# Side chains at the interface of a minibinder and a stress-response barrel

The target is a bacterial stress-response A/B barrel domain-containing protein.

Target sequence: MIKHIVMWKFKDDAAEADKLEMKRQLEALKGVTPTLIDIEVGLDVLGSDQSKDIVLYSEFASMEDLTAYATHPAHLKVGELVKTLVCERMCVDYEV

Starting minibinder: SLRAAIRMYKRNLPIVEQAMEARRANFRAMQAAKKKKGQKPNEKMTADDFVHPDLWDIFAFYRRELMRAERDLRTGKSSAAANS

Folding the sequences together gives this model.
């Protein structure tokens, strides 16, 4: 099993409604992208200097399934919205 | 291990290539549909231009990492790095 964890920081001018829409559209990929086993998107509550702003937690059966998700048309479309809102991205992919 | 990484990259690269080719096929279908409606096709764009930039980025990543891993296996450099 592969865990796919992504963290972003929002651009200074990202509207709160757009942040919520990003969360909604990412979570809506469950049941649309066939290889996505589970997904959770969380907005940071602490807000420290070390905090990022939003995290995606997701699960896949394999790296191949993650790649199929990453290349899926629905994911690519959500990515277009994400790019308008974020200025930093960090990612960890690990096997369990 | 370096060999396990190479196998993983080799398994994943065709997945990206299929997604890229699906985008090219969609572009060609859109152009054909315009022609049937008597509309002019977009002559400024090629099928490659229609491939989503993120697909090119993912393709470039896997291609680059595969080439690097195969070179390192041949030269023995990354065996120590893979063990750390």
């Amino acid at each position: 099993m592969i865990k796919h964890i992504v963290m972003w920081k929002f651009k200074d001018d990202a509207a709160e409604a757009d942040k919520l829409e990003m969360k909604r559209q990412l979570e809506a990929l469950k049941g649309v992208t066939p290889t996505l086993i589970d997904i959770e998107v969380g907005l940071d509550v602490l807000g420290s200097d070390q905090s990022k702003d939003i995290v995606l937690y997701s699960e896949f059966a394999s790296m191949e399934d993650l790649t199929a998700y990453a290349t899926h048309p629905a994911h690519l479309k959500v990515g277009e919205l994400v790019k308008t809102l974020v200025c930093e991205r960090m990612c960890v992919d690990y096997e369990v | 291990s370096l060999r396990a990484a190479i196998r993983m990259y080799k398994r994943n690269l065709p997945i990206v290539e299929q997604a890229m080719e699906a985008r090219r096929a969609n572009f060609r279908a859109m152009q054909a549909a315009k022609k049937k409606k008597g509309q002019k096709p977009n002559e400024k764009m090629t099928a490659d231009d229609f491939v989503h930039p993120d697909l090119w980025d993912i393709f470039a990543f896997y291609r680059r990492e595969l080439m690097r891993a195969e070179r390192d296996l041949r030269t023995g450099k990354s065996s120590a790095a893979a063990n750390s």

Every structure and binding outcome here is a computer prediction, not a measurement.

## The loop and the helices around target Thr71

Step 1 makes Val16→Gln and His52→Tyr in the starting binder, our template. Val16, on the binder's first helix, rests on target Thr71, while His52, in the loop, touches target Leu76 and hydrogen-bonds to Glu80. Applied together, the mutations yield a far looser predicted binder. No reliable pose emerges, so there are no new contacts to explain why.

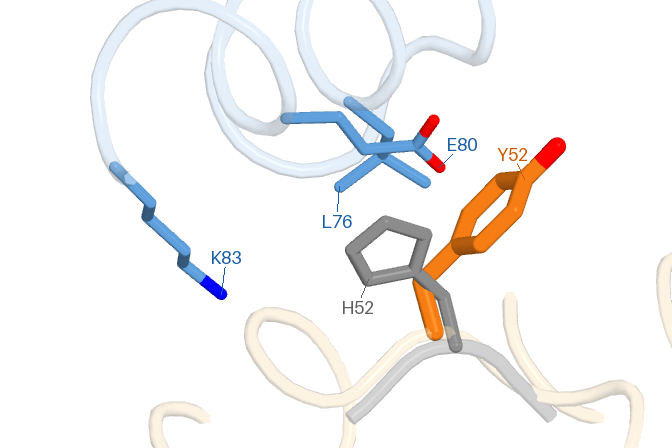
His52→Tyr overlaid on the template pose near target Leu76, Glu80 and Lys83, with the old side chain gray, the new one orange and target residues blue. Throughout, dashed lines are the polar contacts of just the one model drawn; the discussion ignores those that don't recur across predictions.

Step 2 changes the same residues, facing target Thr71, Leu76 and Glu80, with Val16→Arg and His52→Phe. Relative to the template, this variant probably binds far worse. Again it cannot be placed with confidence. Both steps replace a compact valine with a long polar chain and histidine with a larger ring, and either change could be responsible.

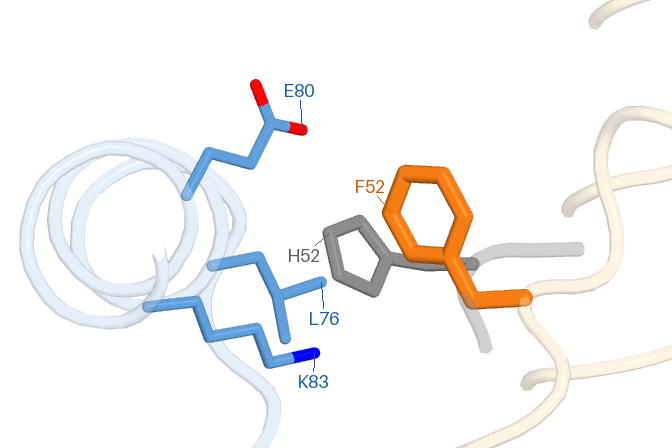
His52→Phe overlaid near target Leu76, Glu80 and Lys83.

Step 3 pairs His52→Leu with Leu55→Phe, on the second helix. Both old residues touch target Leu76, and Leu55 also meets target Thr71. These hydrophobic substitutions greatly weaken predicted binding. Both new side chains still reach Leu76, and the phenylalanine covers target Ala70 and Thr71 too, but the hydrogen bond to Glu80 is gone. Extra packing may not repay a lost polar contact, or the ring may be too bulky.

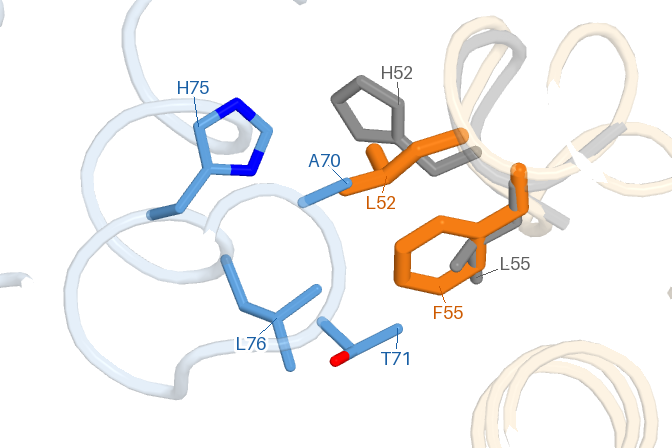
Leu55→Phe and His52→Leu with target Ala70, Thr71, His75 and Leu76.

## The first helix at target Glu64

Step 4 makes Met8→Trp and Ile15→Arg. Met8 lies against target Met63, and Ile15 against target Glu64, Thr67 and Ala68. With these mutations, affinity will probably fall sharply. The tryptophan settles on Glu64, the new arginine finds no lasting partner, and binder Arg11 loses its salt bridge to Glu64. The large indole ring may disturb that charge pair.

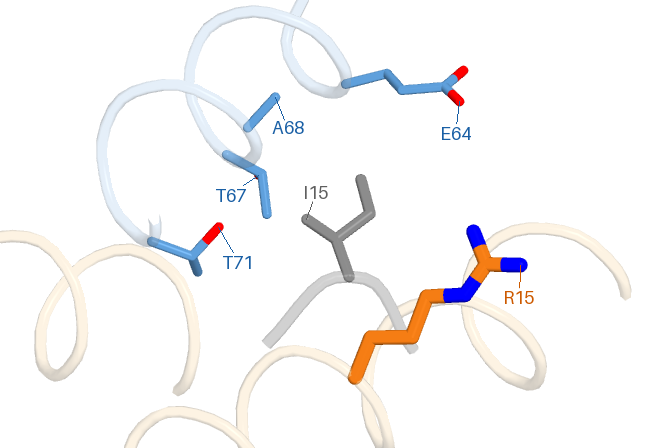
Ile15→Arg with target Glu64, Thr67, Ala68 and Thr71.

## The second helix around Leu55

Step 5 combines Asp54→Asn and Leu55→Ala. Asp54 forms a salt bridge with target Lys83, and Leu55 sits against target Thr71 and Leu76. The pair yields a much looser predicted binder, with no dependable pose. Removing a charge and most of a hydrophobic side chain plausibly takes away neighboring anchors.

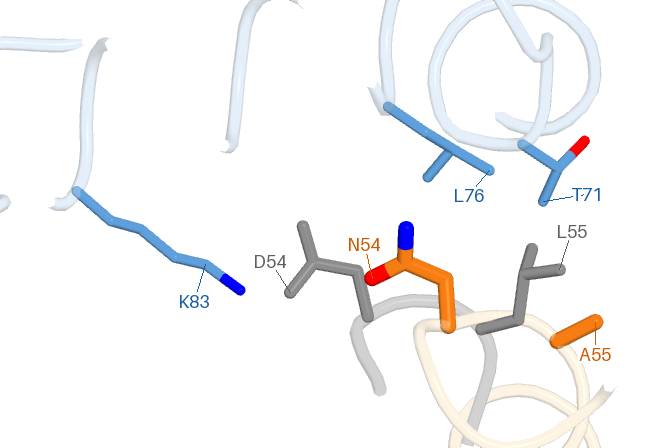
Asp54→Asn and Leu55→Ala overlaid near target Thr71, Leu76 and Lys83.

Step 6 tries Met8→Ile, at the contact with target Met63, and Leu55→Tyr, at target Thr71 and Leu76. Compared with the template, it probably binds far worse. Its placement is uncertain, but tyrosine may be too large and polar for the space leucine fills.

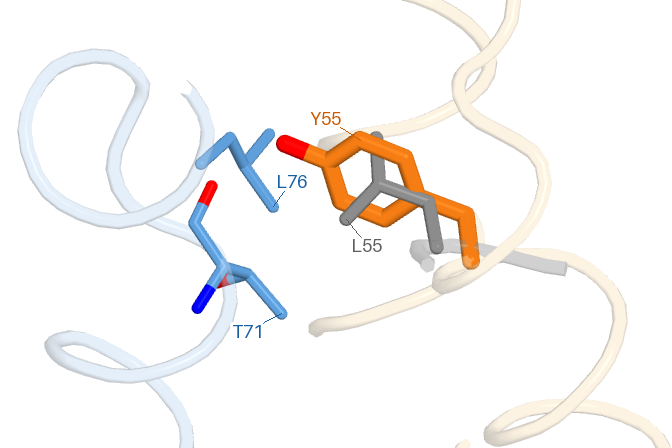
Leu55→Tyr overlaid near target Thr71 and Leu76.

Step 7 repeats Leu55→Tyr alongside Ala19→Ile, where both old residues touch target Thr71. These enlargements severely weaken predicted binding and leave no convincing pose. Crowding around Thr71 is a possible cause. Every replacement of Leu55 has fared badly, suggesting a close fit for leucine, though none was tested alone.

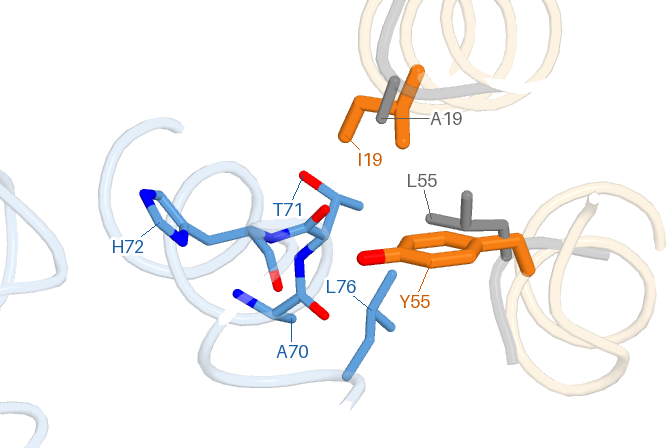
Ala19→Ile and Leu55→Tyr overlaid near target Ala70, Thr71, His72 and Leu76.

## Around target Glu64 and Thr67

Step 8 makes Ile15→Gln and Asp54→Thr, altering the packing against target Glu64, Thr67 and Ala68 and the salt bridge to target Lys83. With this pair, affinity will probably decrease. The glutamine makes no stable contact, while the threonine hydrogen-bonds to target Arg89 and binder Asn12 gains a hydrogen bond to Glu64. These bonds apparently fail to make up for what is lost.

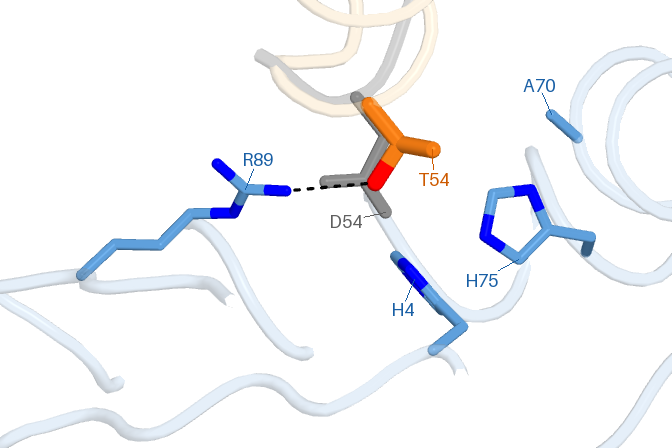
Asp54→Thr with target His4, Ala70, His75 and Arg89.

Step 9 introduces Asn12→Met and Glu43→Lys. Asn12 nestles against the target, hydrogen-bonding to its Thr67 and the backbone of its Glu64; Glu43, in the binder's loop, has no regular partner. The result is a far looser predicted binder. Methionine touches target Met63, Glu64 and Thr67 without hydrogen bonds, and the lysine stays unengaged. The cost could come from the added length at position 12, the missing bonds or the loop's charge reversal.

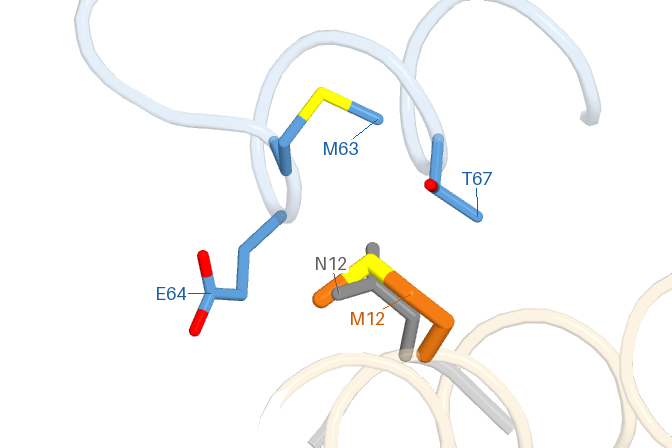
Asn12→Met with target Met63, Glu64 and Thr67.

Step 10 combines Met8→Leu, at target Met63, with Ile15→Arg, at target Glu64, Thr67 and Ala68. Relative to the template, it probably binds about the same, so the starting design stays. The leucine leans on Glu64 and the arginine forms a salt bridge with it. Binder Asn12 gains a hydrogen bond to Glu64, as does the backbone of binder Asp49 to target Lys83. Arginine can thus be tolerated at position 15, pointing to tryptophan as the likelier problem in step 4.

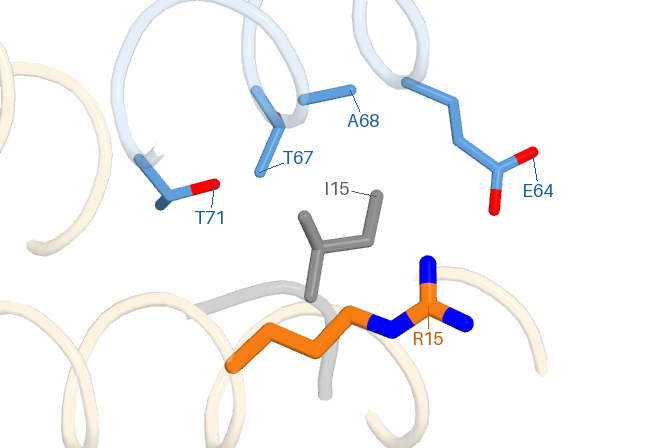
Ile15→Arg with target Glu64, Thr67, Ala68 and Thr71.

Step 11 makes Asn12→Ser, at the hydrogen bonds to target Glu64 and Thr67, and Ile58→Leu, at the contact with target Ala70. These conservative mutations strengthen predicted binding, and both enter the template. Serine only grazes Glu64, while leucine lies against Thr67, so the asparagine's hydrogen bonds appear dispensable. A smaller residue at 12 or different branching at 58 may let the helices seat better, but the effects cannot be separated.

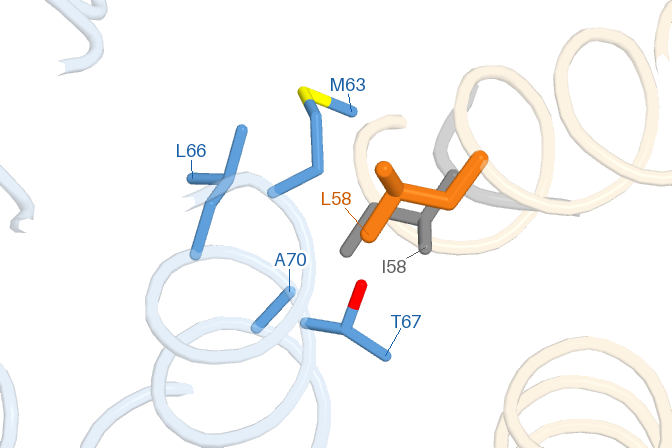
Ile58→Leu with target Met63, Leu66, Thr67 and Ala70.

## Tyr62 and its surroundings

Step 12 tries His52→Trp and Tyr62→Arg. In the new template, His52 touches target His75 and Leu76 and hydrogen-bonds to the former. Tyr62 rests on target Thr67, hydrogen-bonding to it and to the backbone of target Met63. After these mutations, affinity will probably drop steeply. No trustworthy pose remains, perhaps because neither replacement reproduces the original ring's shape and bonding geometry.

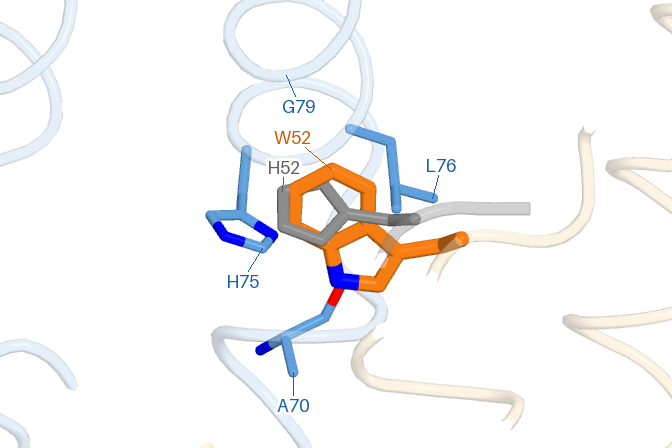
His52→Trp overlaid near target Ala70, His75, Leu76 and Gly79.

Step 13 makes Met8→Lys and Tyr62→Glu. Met8 now touches target Glu64, while Tyr62 holds target Met63 and Thr67. Applied to the template, the pair yields a far looser predicted binder, without a settled pose. Charged groups are costly to pull out of water, which may make them poor substitutes at these packed positions.

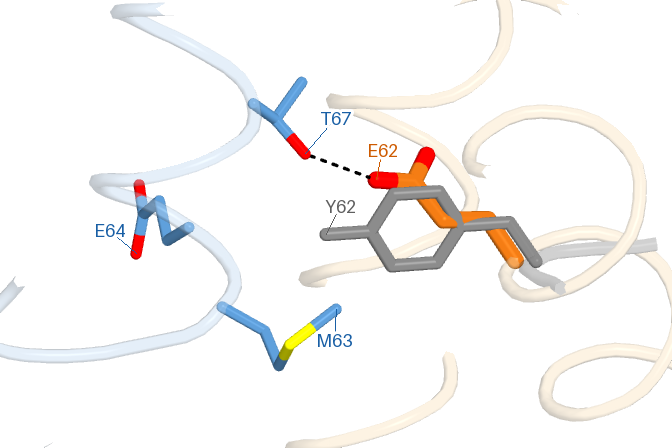
Tyr62→Glu with target Met63, Glu64 and Thr67.

Step 14 pairs Pro53→Ala, which faces target Arg89, with Tyr62→Phe, which deletes the hydroxyl bonded to target Met63 and Thr67. Against the template, this probably binds far worse. Alanine still meets Arg89, and phenylalanine touches Met63 and Thr67 without hydrogen bonds. Some contacts form elsewhere, but binder His52 and Asp54 stop packing against target His75, and Asp54 loses its salt bridge, now with Arg89. The hydroxyl looks important, although removing proline could also unsettle the start of the second helix.

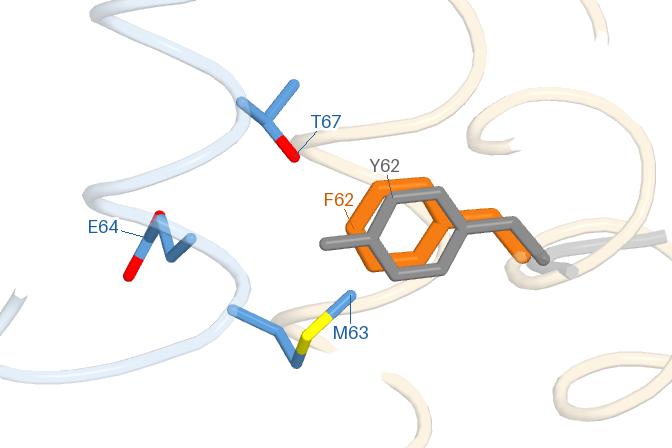
Tyr62→Phe with target Met63, Glu64 and Thr67.

Step 15 makes Ser12→Tyr and Leu58→Phe, where serine brushes target Glu64 and leucine rests on target Thr67. These aromatic substitutions greatly weaken predicted binding. The binder has no reliable placement, and the large rings may simply hold its helices away from the target.

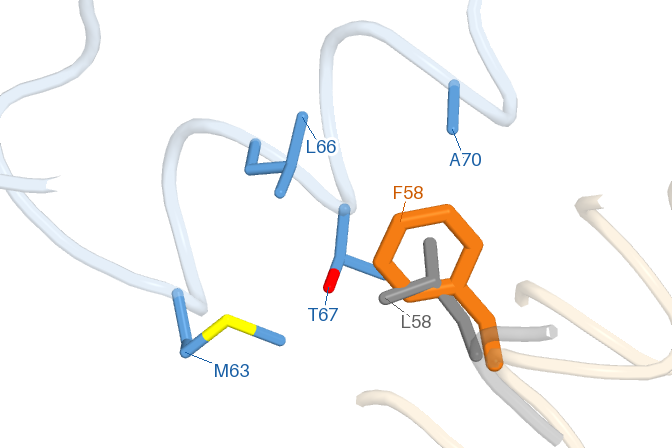
Leu58→Phe with target Met63, Leu66, Thr67 and Ala70.

## The edges, at target Glu80 and Met63

Step 16 introduces Arg23→Gln and Asn26→Lys on the first helix. Arg23 touches target Leu76 and forms a salt bridge with Glu80, while Asn26 has no consistent contact. With these mutations, affinity will probably increase, and both join the template. Glutamine keeps the Leu76 contact and lysine takes over the salt bridge, despite lying near the like charge of target Lys77. Binder Ile15 also gains contact with target Thr71. Position 26 may be the better place from which to reach Glu80, though neither mutation is tested alone.

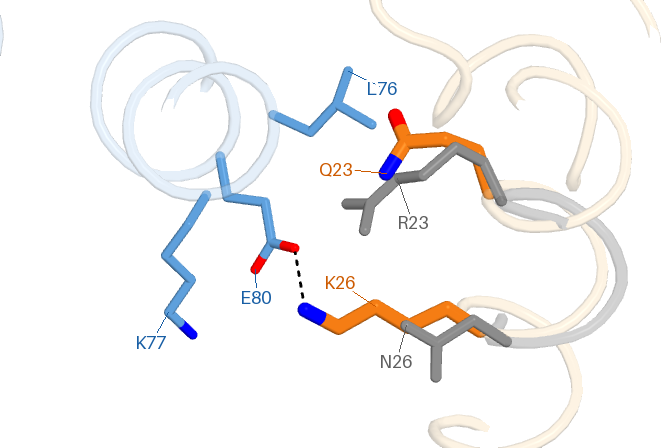
Arg23→Gln and Asn26→Lys with target Leu76, Lys77 and Glu80.

Step 17 makes Leu58→Ala and Phe61→Met, at residues lying against target Thr67 and Met63 respectively. The pair yields a looser predicted binder and is not kept. Alanine no longer holds contact with the target and methionine only skims Met63, so lost hydrophobic packing is the likely cause.

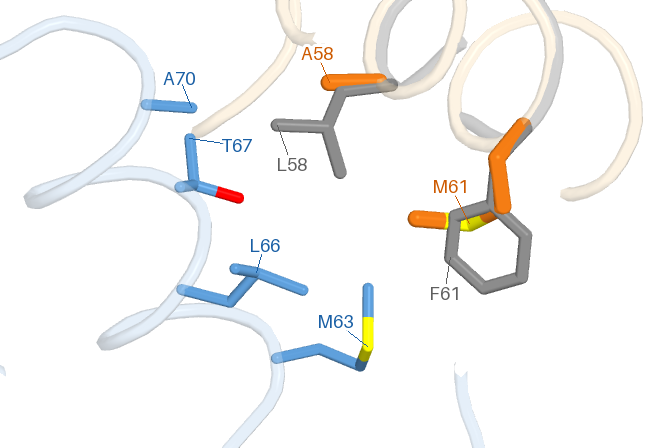
Leu58→Ala and Phe61→Met with target Met63, Leu66, Thr67 and Ala70.

## What this target wants from a binder

The best design is the template from step 16, carrying Asn12→Ser, Arg23→Gln, Asn26→Lys and Ile58→Leu. It has a confidently modeled interface and is predicted to bind far better than the start.

Final sequence: SLRAAIRMYKRSLPIVEQAMEAQRAKFRAMQAAKKKKGQKPNEKMTADDFVHPDLWDLFAFYRRELMRAERDLRTGKSSAAANS

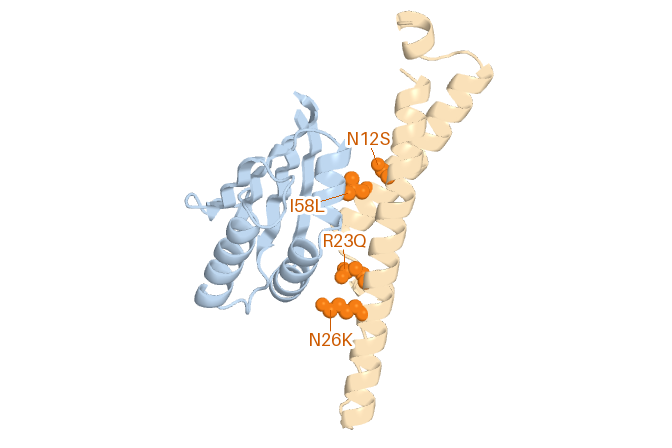
The final complex, with the target pale blue, the binder pale orange and side chains that differ from the start as orange spheres.

Because mutations came in pairs, preferences at single positions are inferences. The predictions favor a hydrophobic strip along the target's helices, with leucine at binder position 55 against target Ala70, Thr71 and Leu76, leucine at 58 against target Thr67, and phenylalanine at 61 against target Met63. Flanking it, they favor rings that also hydrogen-bond: binder His52 to target His75, and binder Tyr62 to the target's Thr67 and Met63 backbone.

Around that core, the favored design has a small residue at 12 and complementary charges, with binder Arg11 facing target Glu64, binder Lys26 facing target Glu80, and binder Asp54 and Asp57 facing target Arg89. The predictions argue against bulky aromatics at binder positions 8, 12, 55 and 58, trimming either core leucine to alanine, neutralizing Asp54, and replacing His52 or Tyr62.